# Side-chain substitutions in a nanobody against an archaeal HIT family protein

The site on this HIT family protein from Candidatus Bathyarchaeota mixes aromatic and aliphatic side chains with charged and polar ones, many of them on loops. A binder must cover the nonpolar surface while compensating any polar groups that it removes from water. Here the binder is a nanobody (VHH). All structures and binding effects come from computation rather than experiment.

Target sequence: MAEESCIFCRIAEKKASASIVYEDNVAMAFLDIHPLNEGHTLVIPKRHYAFIYEVPEEEVAHLYKLVKKVALAVKKSVKPGGITIAQQNERAAGQDIFHVHVHVIPRYEGQKLPRFEEVQEVGRARLDEVAKKLKQHI

Starting nanobody: EVQLQASGGGLVQPGGSLRLSCAASGIKFRLYAMSWYRQAPGKQREVVATINSFGGAYYQDSVEGRFTISRDMAKNTVYLQMNSLKPEDTAVYFCNARPGGLFPGEYWGQGTQVTVSS

Here is the predicted structure of the unmutated complex.
Amino acid sequence: MAEESCIFCRIAEKKASASIVYEDNVAMAFLDIHPLNEGHTLVIPKRHYAFIYEVPEEEVAHLYKLVKKVALAVKKSVKPGGITIAQQNERAAGQDIFHVHVHVIPRYEGQKLPRFEEVQEVGRARLDEVAKKLKQHI
Amino acid sequence: EVQLQASGGGLVQPGGSLRLSCAASGIKFRLYAMSWYRQAPGKQREVVATINSFGGAYYQDSVEGRFTISRDMAKNTVYLQMNSLKPEDTAVYFCNARPGGLFPGEYWGQGTQVTVSS
Repeated sequence: MAEESCIFCRIAEKKASASIVYEDNVAMAFLDIHPLNEGHTLVIPKRHYAFIYEVPEEEVAHLYKLVKKVALAVKKSVKPGGITIAQQNERAAGQDIFHVHVHVIPRYEGQKLPRFEEVQEVGRARLDEVAKKLKQHI
Repeated sequence: EVQLQASGGGLVQPGGSLRLSCAASGIKFRLYAMSWYRQAPGKQREVVATINSFGGAYYQDSVEGRFTISRDMAKNTVYLQMNSLKPEDTAVYFCNARPGGLFPGEYWGQGTQVTVSS
């Protein structure tokens, strides 16, 4: 069930804003507000599962089908050189928000990832524009 | 330069309370997950409590209900309120800052000693 203190639960319940790219009964995709590159998208189950180990197999499968769809939409929308897909479980592996989320990140030849201190928050209006582009290809 | 300055440790009787503070400088504080770790003599350092960049708090089972992590964004400071202290809480406590997302790295503060004894 939803966790009141979990930002992703709040987004799934529409109690916090997000630039939504896709949504169905069990999962959703929305843009990261601190993107590594424009088009950086998060894919989550709507139910609160802290770690992949807790997610029923059928929901894992459904979630990853959405990951694939989002990756294709990102490729068509921002035309990257490639896509990084990553998911972290538990603090030792770098997980900071304990609600399963899969990153879909466009990458470009020769680009080094920015240092964390260089990452910037992108405003809602710009994120909504990017989400509109992604929706056209999903 | 990143600095994490932990303070507030001391000697306290069982059942007592202490409040630890960790002032951070040199980082975009709002973007970091802040944690308190502890290390007792001869033991491995272990995470006690974490507050993520969105304010979600998480606790080790042995301290849940007794300890509360919080932060003051204006002062770039994270706190650990420790109530109902037990002798097994005796340790050096460290604050830690870890970037969110897929970025590696972390920063550690100097430890502050907490001793719970009659």

Numbering is sequential along each chain and follows no antibody scheme. Every substitution is in the nanobody, and each variant is compared with its parent, the best design up to that point.

## 1. Positions 101 and 103

With tyrosine in place of Gly101 and proline in place of Phe103, predicted affinity is lower. Neither this variant nor the starting design has a reliably placed binding mode, so contacts cannot be compared. Both substitutions restrict the CDR3 backbone, but their effects cannot be separated.

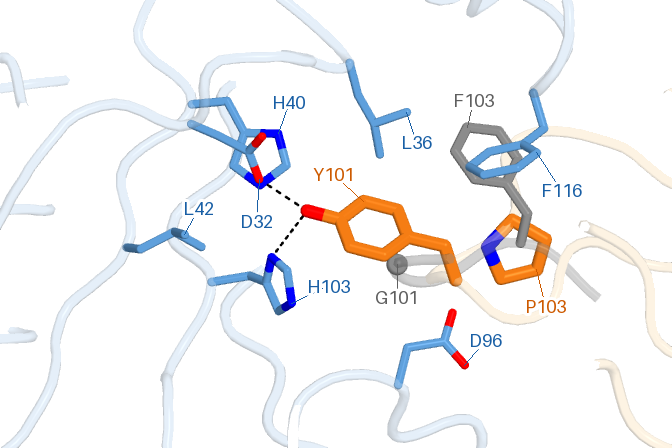
Tyrosine in place of Gly101 and proline in place of Phe103, with old side chains gray, new ones orange, and target residues including Leu36, Asp96 and Phe116 blue. Each close-up shows one of several predicted models, with close polar atoms joined by dashes; some don't hold up in repeat predictions, and the text doesn't count them.

## 2. Positions 52 and 58

A variant with phenylalanine in place of Asn52 and histidine in place of Tyr58 is predicted to bind more weakly. CDR2 gains a bulky ring at one position and a smaller, more polar ring at the other. The complex remains too uncertain to implicate either.

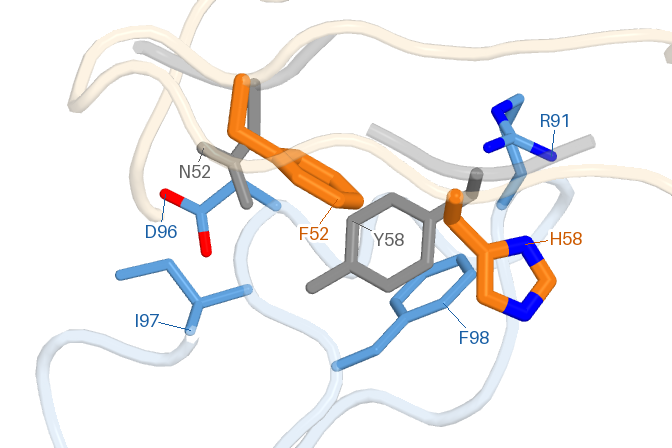
Phenylalanine in place of Asn52 and histidine in place of Tyr58, with target Arg91, Asp96, Ile97 and Phe98.

## 3. Position 102

Lysine in place of Leu102 is predicted to be deleterious. A charged side chain in CDR3 could be costlier to bury than leucine, although no dependable structure supports that inference.

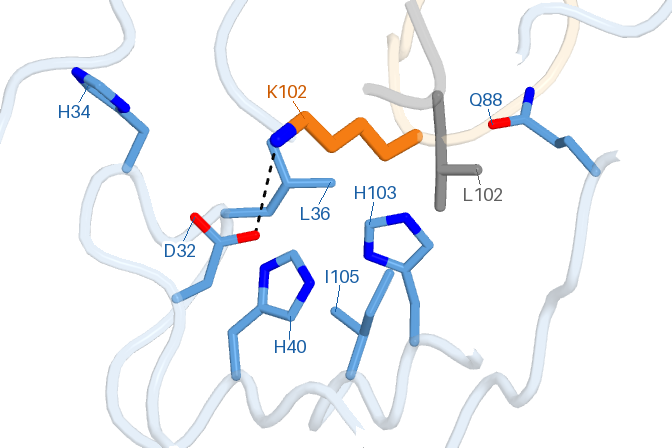
Lysine in place of Leu102, with target residues including Gln88, His103 and Ile105.

## 4. Position 101

The modelled interaction gets weaker with isoleucine in place of Gly101. The binding mode is still unresolved. Both variants that replace this glycine fare worse, which may mean that CDR3 needs its small size or flexibility.

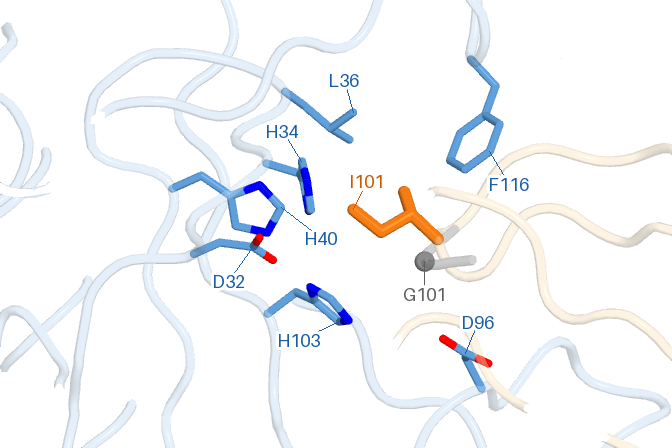
Isoleucine in place of Gly101, with target residues including His34, Asp96 and His103.

## 5. Position 100

Leucine in place of Gly100 lowers predicted affinity. This neighboring glycine may also help CDR3 turn, but the nanobody's placement is too doubtful to confirm it.

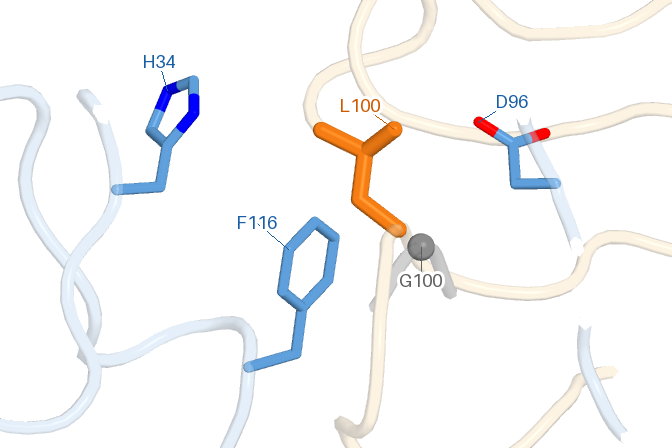
Leucine in place of Gly100, with target His34, Asp96 and Phe116.

## 6. Position 52

Serine in place of Asn52 is predicted to be neutral. Trading an amide for a smaller hydroxyl group in CDR2 leaves the complex poorly defined, and the parent is kept.

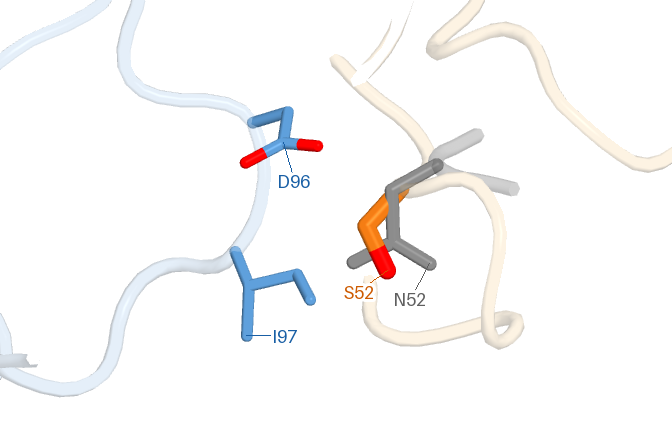
Serine in place of Asn52, with target Asp96 and Ile97.

## 7. Position 52

With glycine in place of Asn52, predicted affinity is essentially unchanged. No contacts can be assigned, but tolerance of losing the whole side chain suggests that the asparagine contributes little.

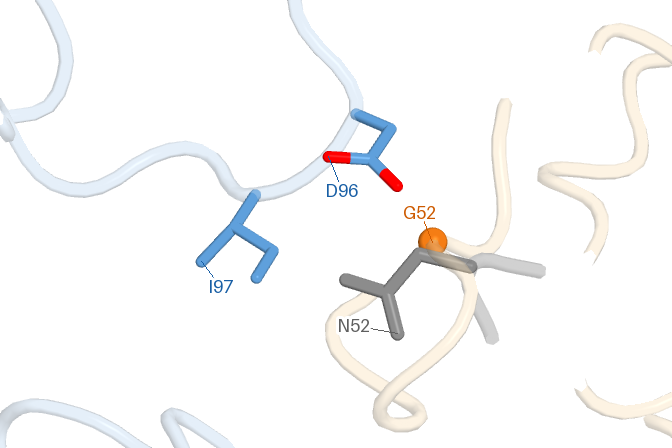
Glycine in place of Asn52, with target Asp96 and Ile97.

## 8. Positions 54 and 103

Methionine in place of Phe54, together with leucine in place of Phe103, leaves the modelled interaction about as strong as before. Both positions lose a ring and stay hydrophobic. No credible binding mode emerges, and the starting design remains the parent.

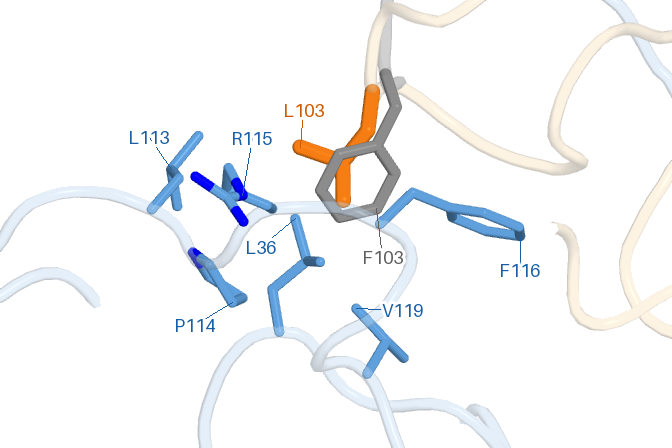
Leucine in place of Phe103, with target residues including Leu36, Arg115, Phe116 and Val119.

## 9. Position 52

With aspartate in place of Asn52, the nanobody is predicted to bind far more tightly. The complex is now well defined, and Asp52 in CDR2 rests against target Ile97.

That contact alone does not explain so large a gain. Aspartate resembles asparagine in size, and neither serine nor glycine helps, so the negative charge may favor a particular loop shape or orientation on the target. This variant becomes the parent.

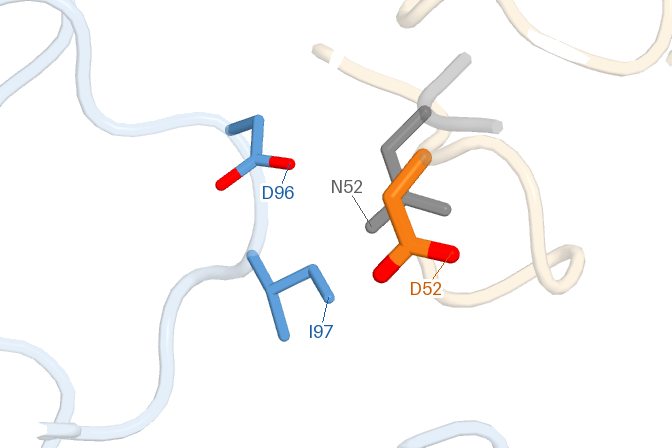
Aspartate in place of Asn52, with target Asp96 and Ile97.

## 10. Position 32

Asparagine in place of Tyr32 is predicted to be strongly deleterious. Both CDR1 side chains touch target Phe116, but a small amide probably makes a poor substitute for an aromatic ring against it. Elsewhere, nanobody Tyr58 loses contact with target Phe51. New contacts from nanobody Leu31 to target His34 and from nanobody Tyr37 to target Arg91 do not compensate.

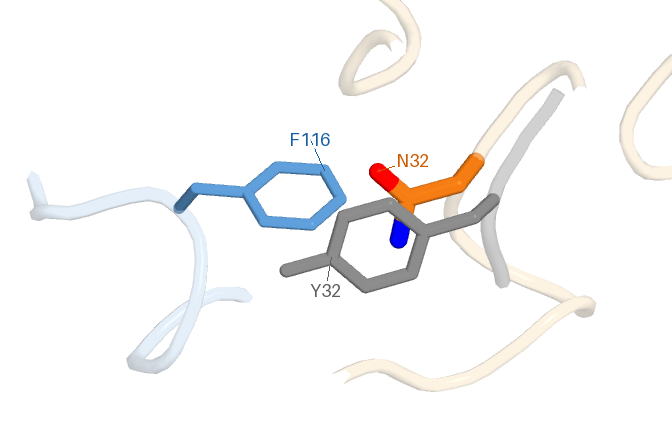
Asparagine in place of Tyr32, with target Phe116.

## 11. Positions 33 and 98

Predicted affinity is lower with leucine in place of Ala33 and methionine in place of Arg98. In CDR1, Leu33 keeps the contact with target Asp96 and reaches target Phe98, but its backbone no longer hydrogen-bonds to target Arg91. In CDR3, Met98 still lies against target Arg91 and Gly94, without the former proximity of two positive charges.

Target Arg91 gains nanobody Tyr37 as a partner but loses Ser35 and Val47. This rearrangement may outweigh any relief of repulsion, though neither substitution can be blamed alone.

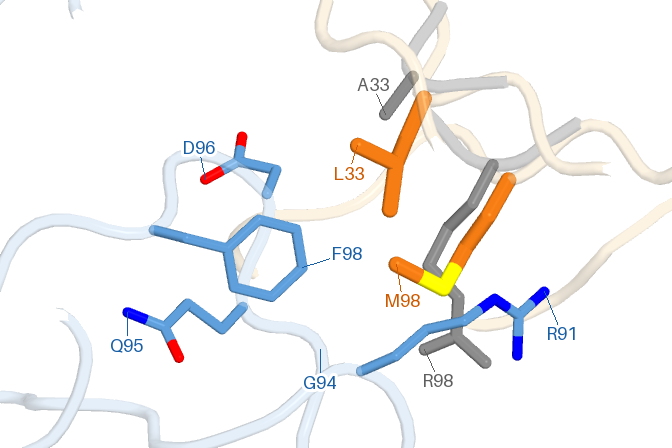
Methionine in place of Arg98 and leucine in place of Ala33, with target residues including Arg91, Asp96 and Phe98.

## 12. Positions 52 and 98

Combining serine in place of Asp52 with methionine in place of Arg98 weakens the modelled interaction. Where aspartate sits against target Ile97, serine only grazes that residue and target Asp96. Met98 retains the contacts with target Arg91 and Gly94 and adds Asp96. Losing the aspartate is a plausible cause, given variant 9, but the methionine may also contribute.

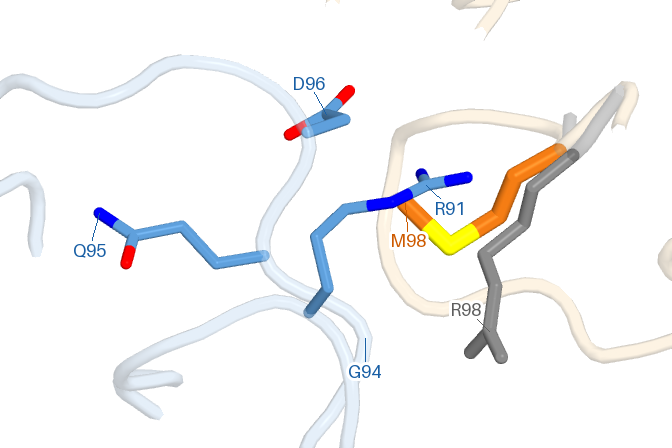
Methionine in place of Arg98, with target Arg91, Gly94, Gln95 and Asp96.

## 13. Position 98

With glutamate in place of Arg98, the nanobody is predicted to bind more weakly. The substitution turns a like-charge pairing with target Arg91 into a salt bridge, and nanobody Leu31 gains contact with target His34. However, position 98 no longer touches target Gly94, and the backbone of nanobody Gly101 loses its hydrogen bond to target Asp96. The seating of CDR3 may matter more here than charge complementarity.

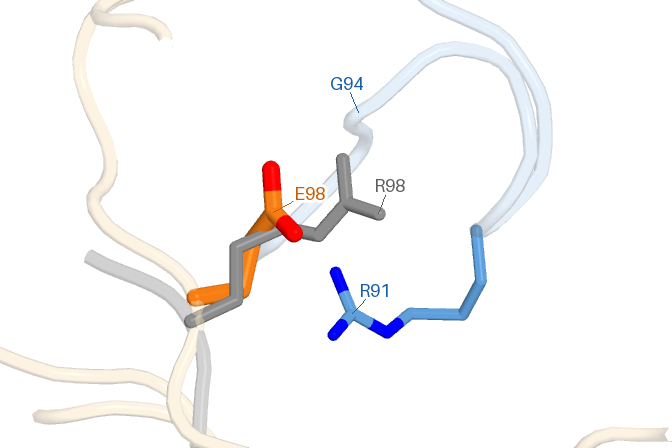
Glutamate in place of Arg98, with target Arg91 and Gly94.

## 14. Positions 31 and 33

Predicted affinity is higher with arginine in place of Leu31 and proline in place of Ala33. Leu31 touches only target Phe116, whereas Arg31 also meets target His34 and hydrogen-bonds to the backbone of target Phe116 and Val119. Arginine suits this role, having a long stem for packing and several hydrogen-bond donors at its tip.

Pro33 stays against target Asp96 and may stiffen CDR1, though it gives up a backbone hydrogen bond to target Arg91. Elsewhere, nanobody Lys28 and Arg98 gain backbone hydrogen bonds to target Glu117 and Arg91, respectively, while nanobody Asn96 and Leu102 each lose a contact. The credit belongs to the pair, and both substitutions join Asp52 in the new parent.

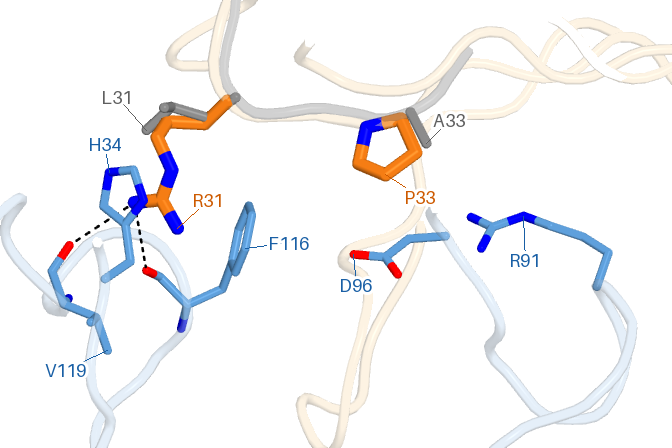
Arginine in place of Leu31 and proline in place of Ala33, with target His34, Arg91, Asp96, Phe116 and Val119.

## 15. Positions 54 and 103

Tyrosine in place of Phe54, paired with arginine in place of Phe103, is predicted to be deleterious. Tyr54 preserves the contacts with target Ile7, Ile33 and Ile97. Arg103 keeps target Leu36 and Phe116 but loses Arg115 and Val119, and nanobody Lys28 parts from target Glu117. The losses suggest, without proving, that arginine fits the largely nonpolar patch at position 103 poorly.

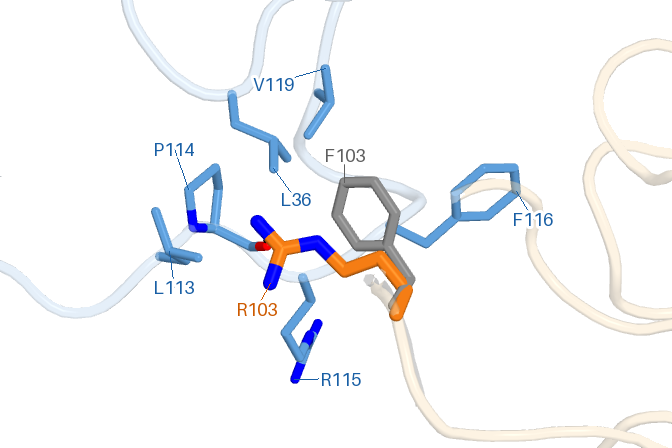
Arginine in place of Phe103, with target residues including Leu36, Arg115, Phe116 and Val119.

## 16. Position 35

The modelled interaction gets much weaker with glutamate in place of Ser35. The serine's hydrogen bond to target Arg91 gives way to a salt bridge, and nanobody Tyr37 also engages that arginine. Yet CDR1 suffers: Lys28 and Arg31 lose hydrogen bonds to target Glu117 and Phe116, respectively, and Pro33 leaves target Asp96. The longer, charged side chain may be accommodated only by displacing the loop.

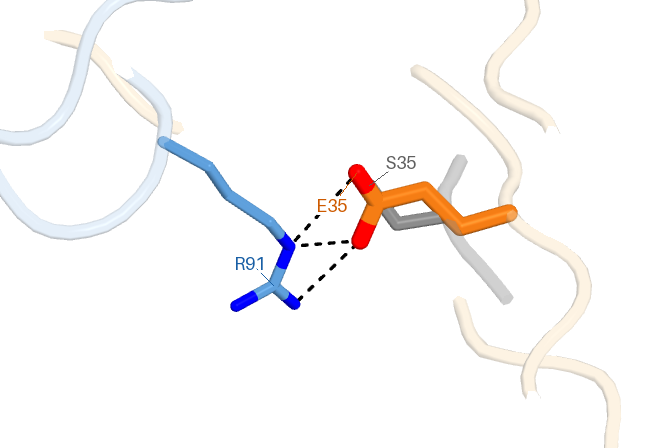
Glutamate in place of Ser35, with target Arg91.

## 17. Positions 54 and 98

With glycine in place of Phe54 and leucine in place of Arg98, predicted affinity is far lower. The nanobody no longer has a dependable position on the target. Glycine offers nothing to cover target Ile7, Ile33 and Ile97, and leucine cannot reproduce arginine's side-chain hydrogen bond to the backbone of target Arg91. Either loss, or both, could be responsible.

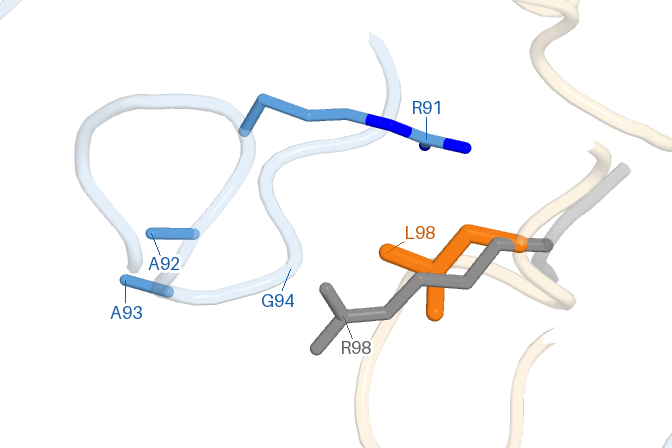
Leucine in place of Arg98, with target Arg91, Ala92, Ala93 and Gly94.

## 18. Position 31

Phenylalanine in place of Arg31 weakens the modelled interaction. The ring still meets target His34 and Phe116 but cannot hydrogen-bond to the target backbone at Phe116 and Val119, and nanobody Lys28 disengages from target Glu117. Because Pro33 is retained, this comparison supports a contribution from arginine itself, probably through its polar tip.

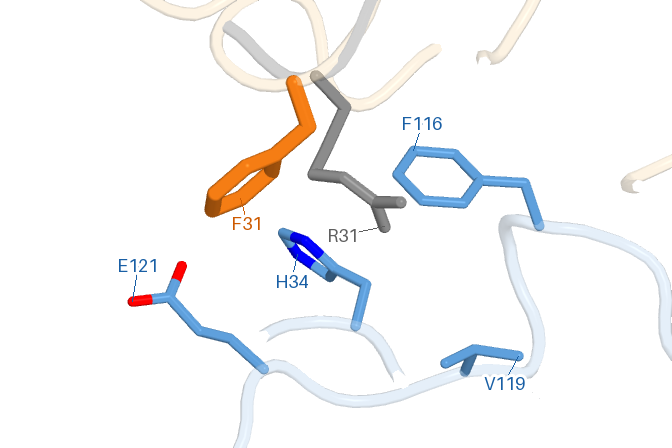
Phenylalanine in place of Arg31, with target His34, Phe116, Val119 and Glu121.

## The best design and what the predictions favor

The best design is variant 14, which carries Arg31, Pro33 and Asp52 and is predicted to bind far more tightly than the starting nanobody.

Final sequence: EVQLQASGGGLVQPGGSLRLSCAASGIKFRRYPMSWYRQAPGKQREVVATIDSFGGAYYQDSVEGRFTISRDMAKNTVYLQMNSLKPEDTAVYFCNARPGGLFPGEYWGQGTQVTVSS

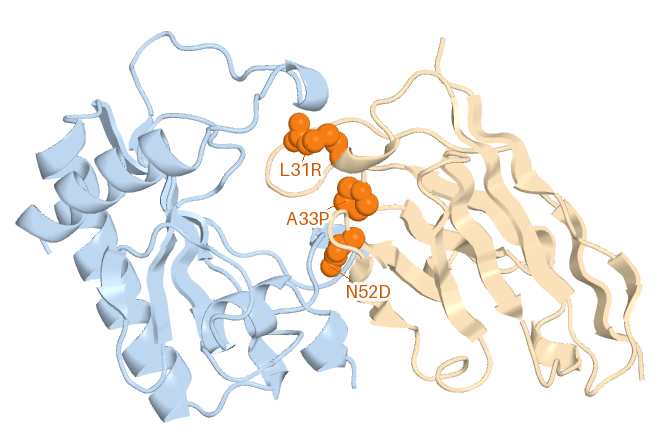
The final complex, with the target pale blue, the nanobody pale orange and the side chains that differ from the start as orange spheres.

The predictions favor aromatic cover for the target's nonpolar patches. Nanobody Tyr32 and Phe103 both meet target Phe116, nanobody Phe54 lies on target Ile7, Ile33 and Ile97, and nanobody Tyr58 contacts target Phe51 and Phe98. Of these rings, only Tyr32 is tested alone.

Among the nanobody's polar residues, aspartate at position 52 brings the largest predicted gain, for reasons its contacts leave open. Arginine is favored at position 31, where it reaches the target backbone, and is accompanied by a proline at 33 whose separate effect is unknown. Around target Arg91, the preferred nanobody partners are a small hydrogen-bonding serine at 35 and, despite the like charge, arginine at 98.

The predictions argue against bulk at nanobody Gly100 and Gly101, lysine at 102 and a small amide at 32. They also disfavor glutamate at 35 or 98: in both cases a salt bridge to target Arg91 forms, but surrounding contacts are lost and predicted affinity falls.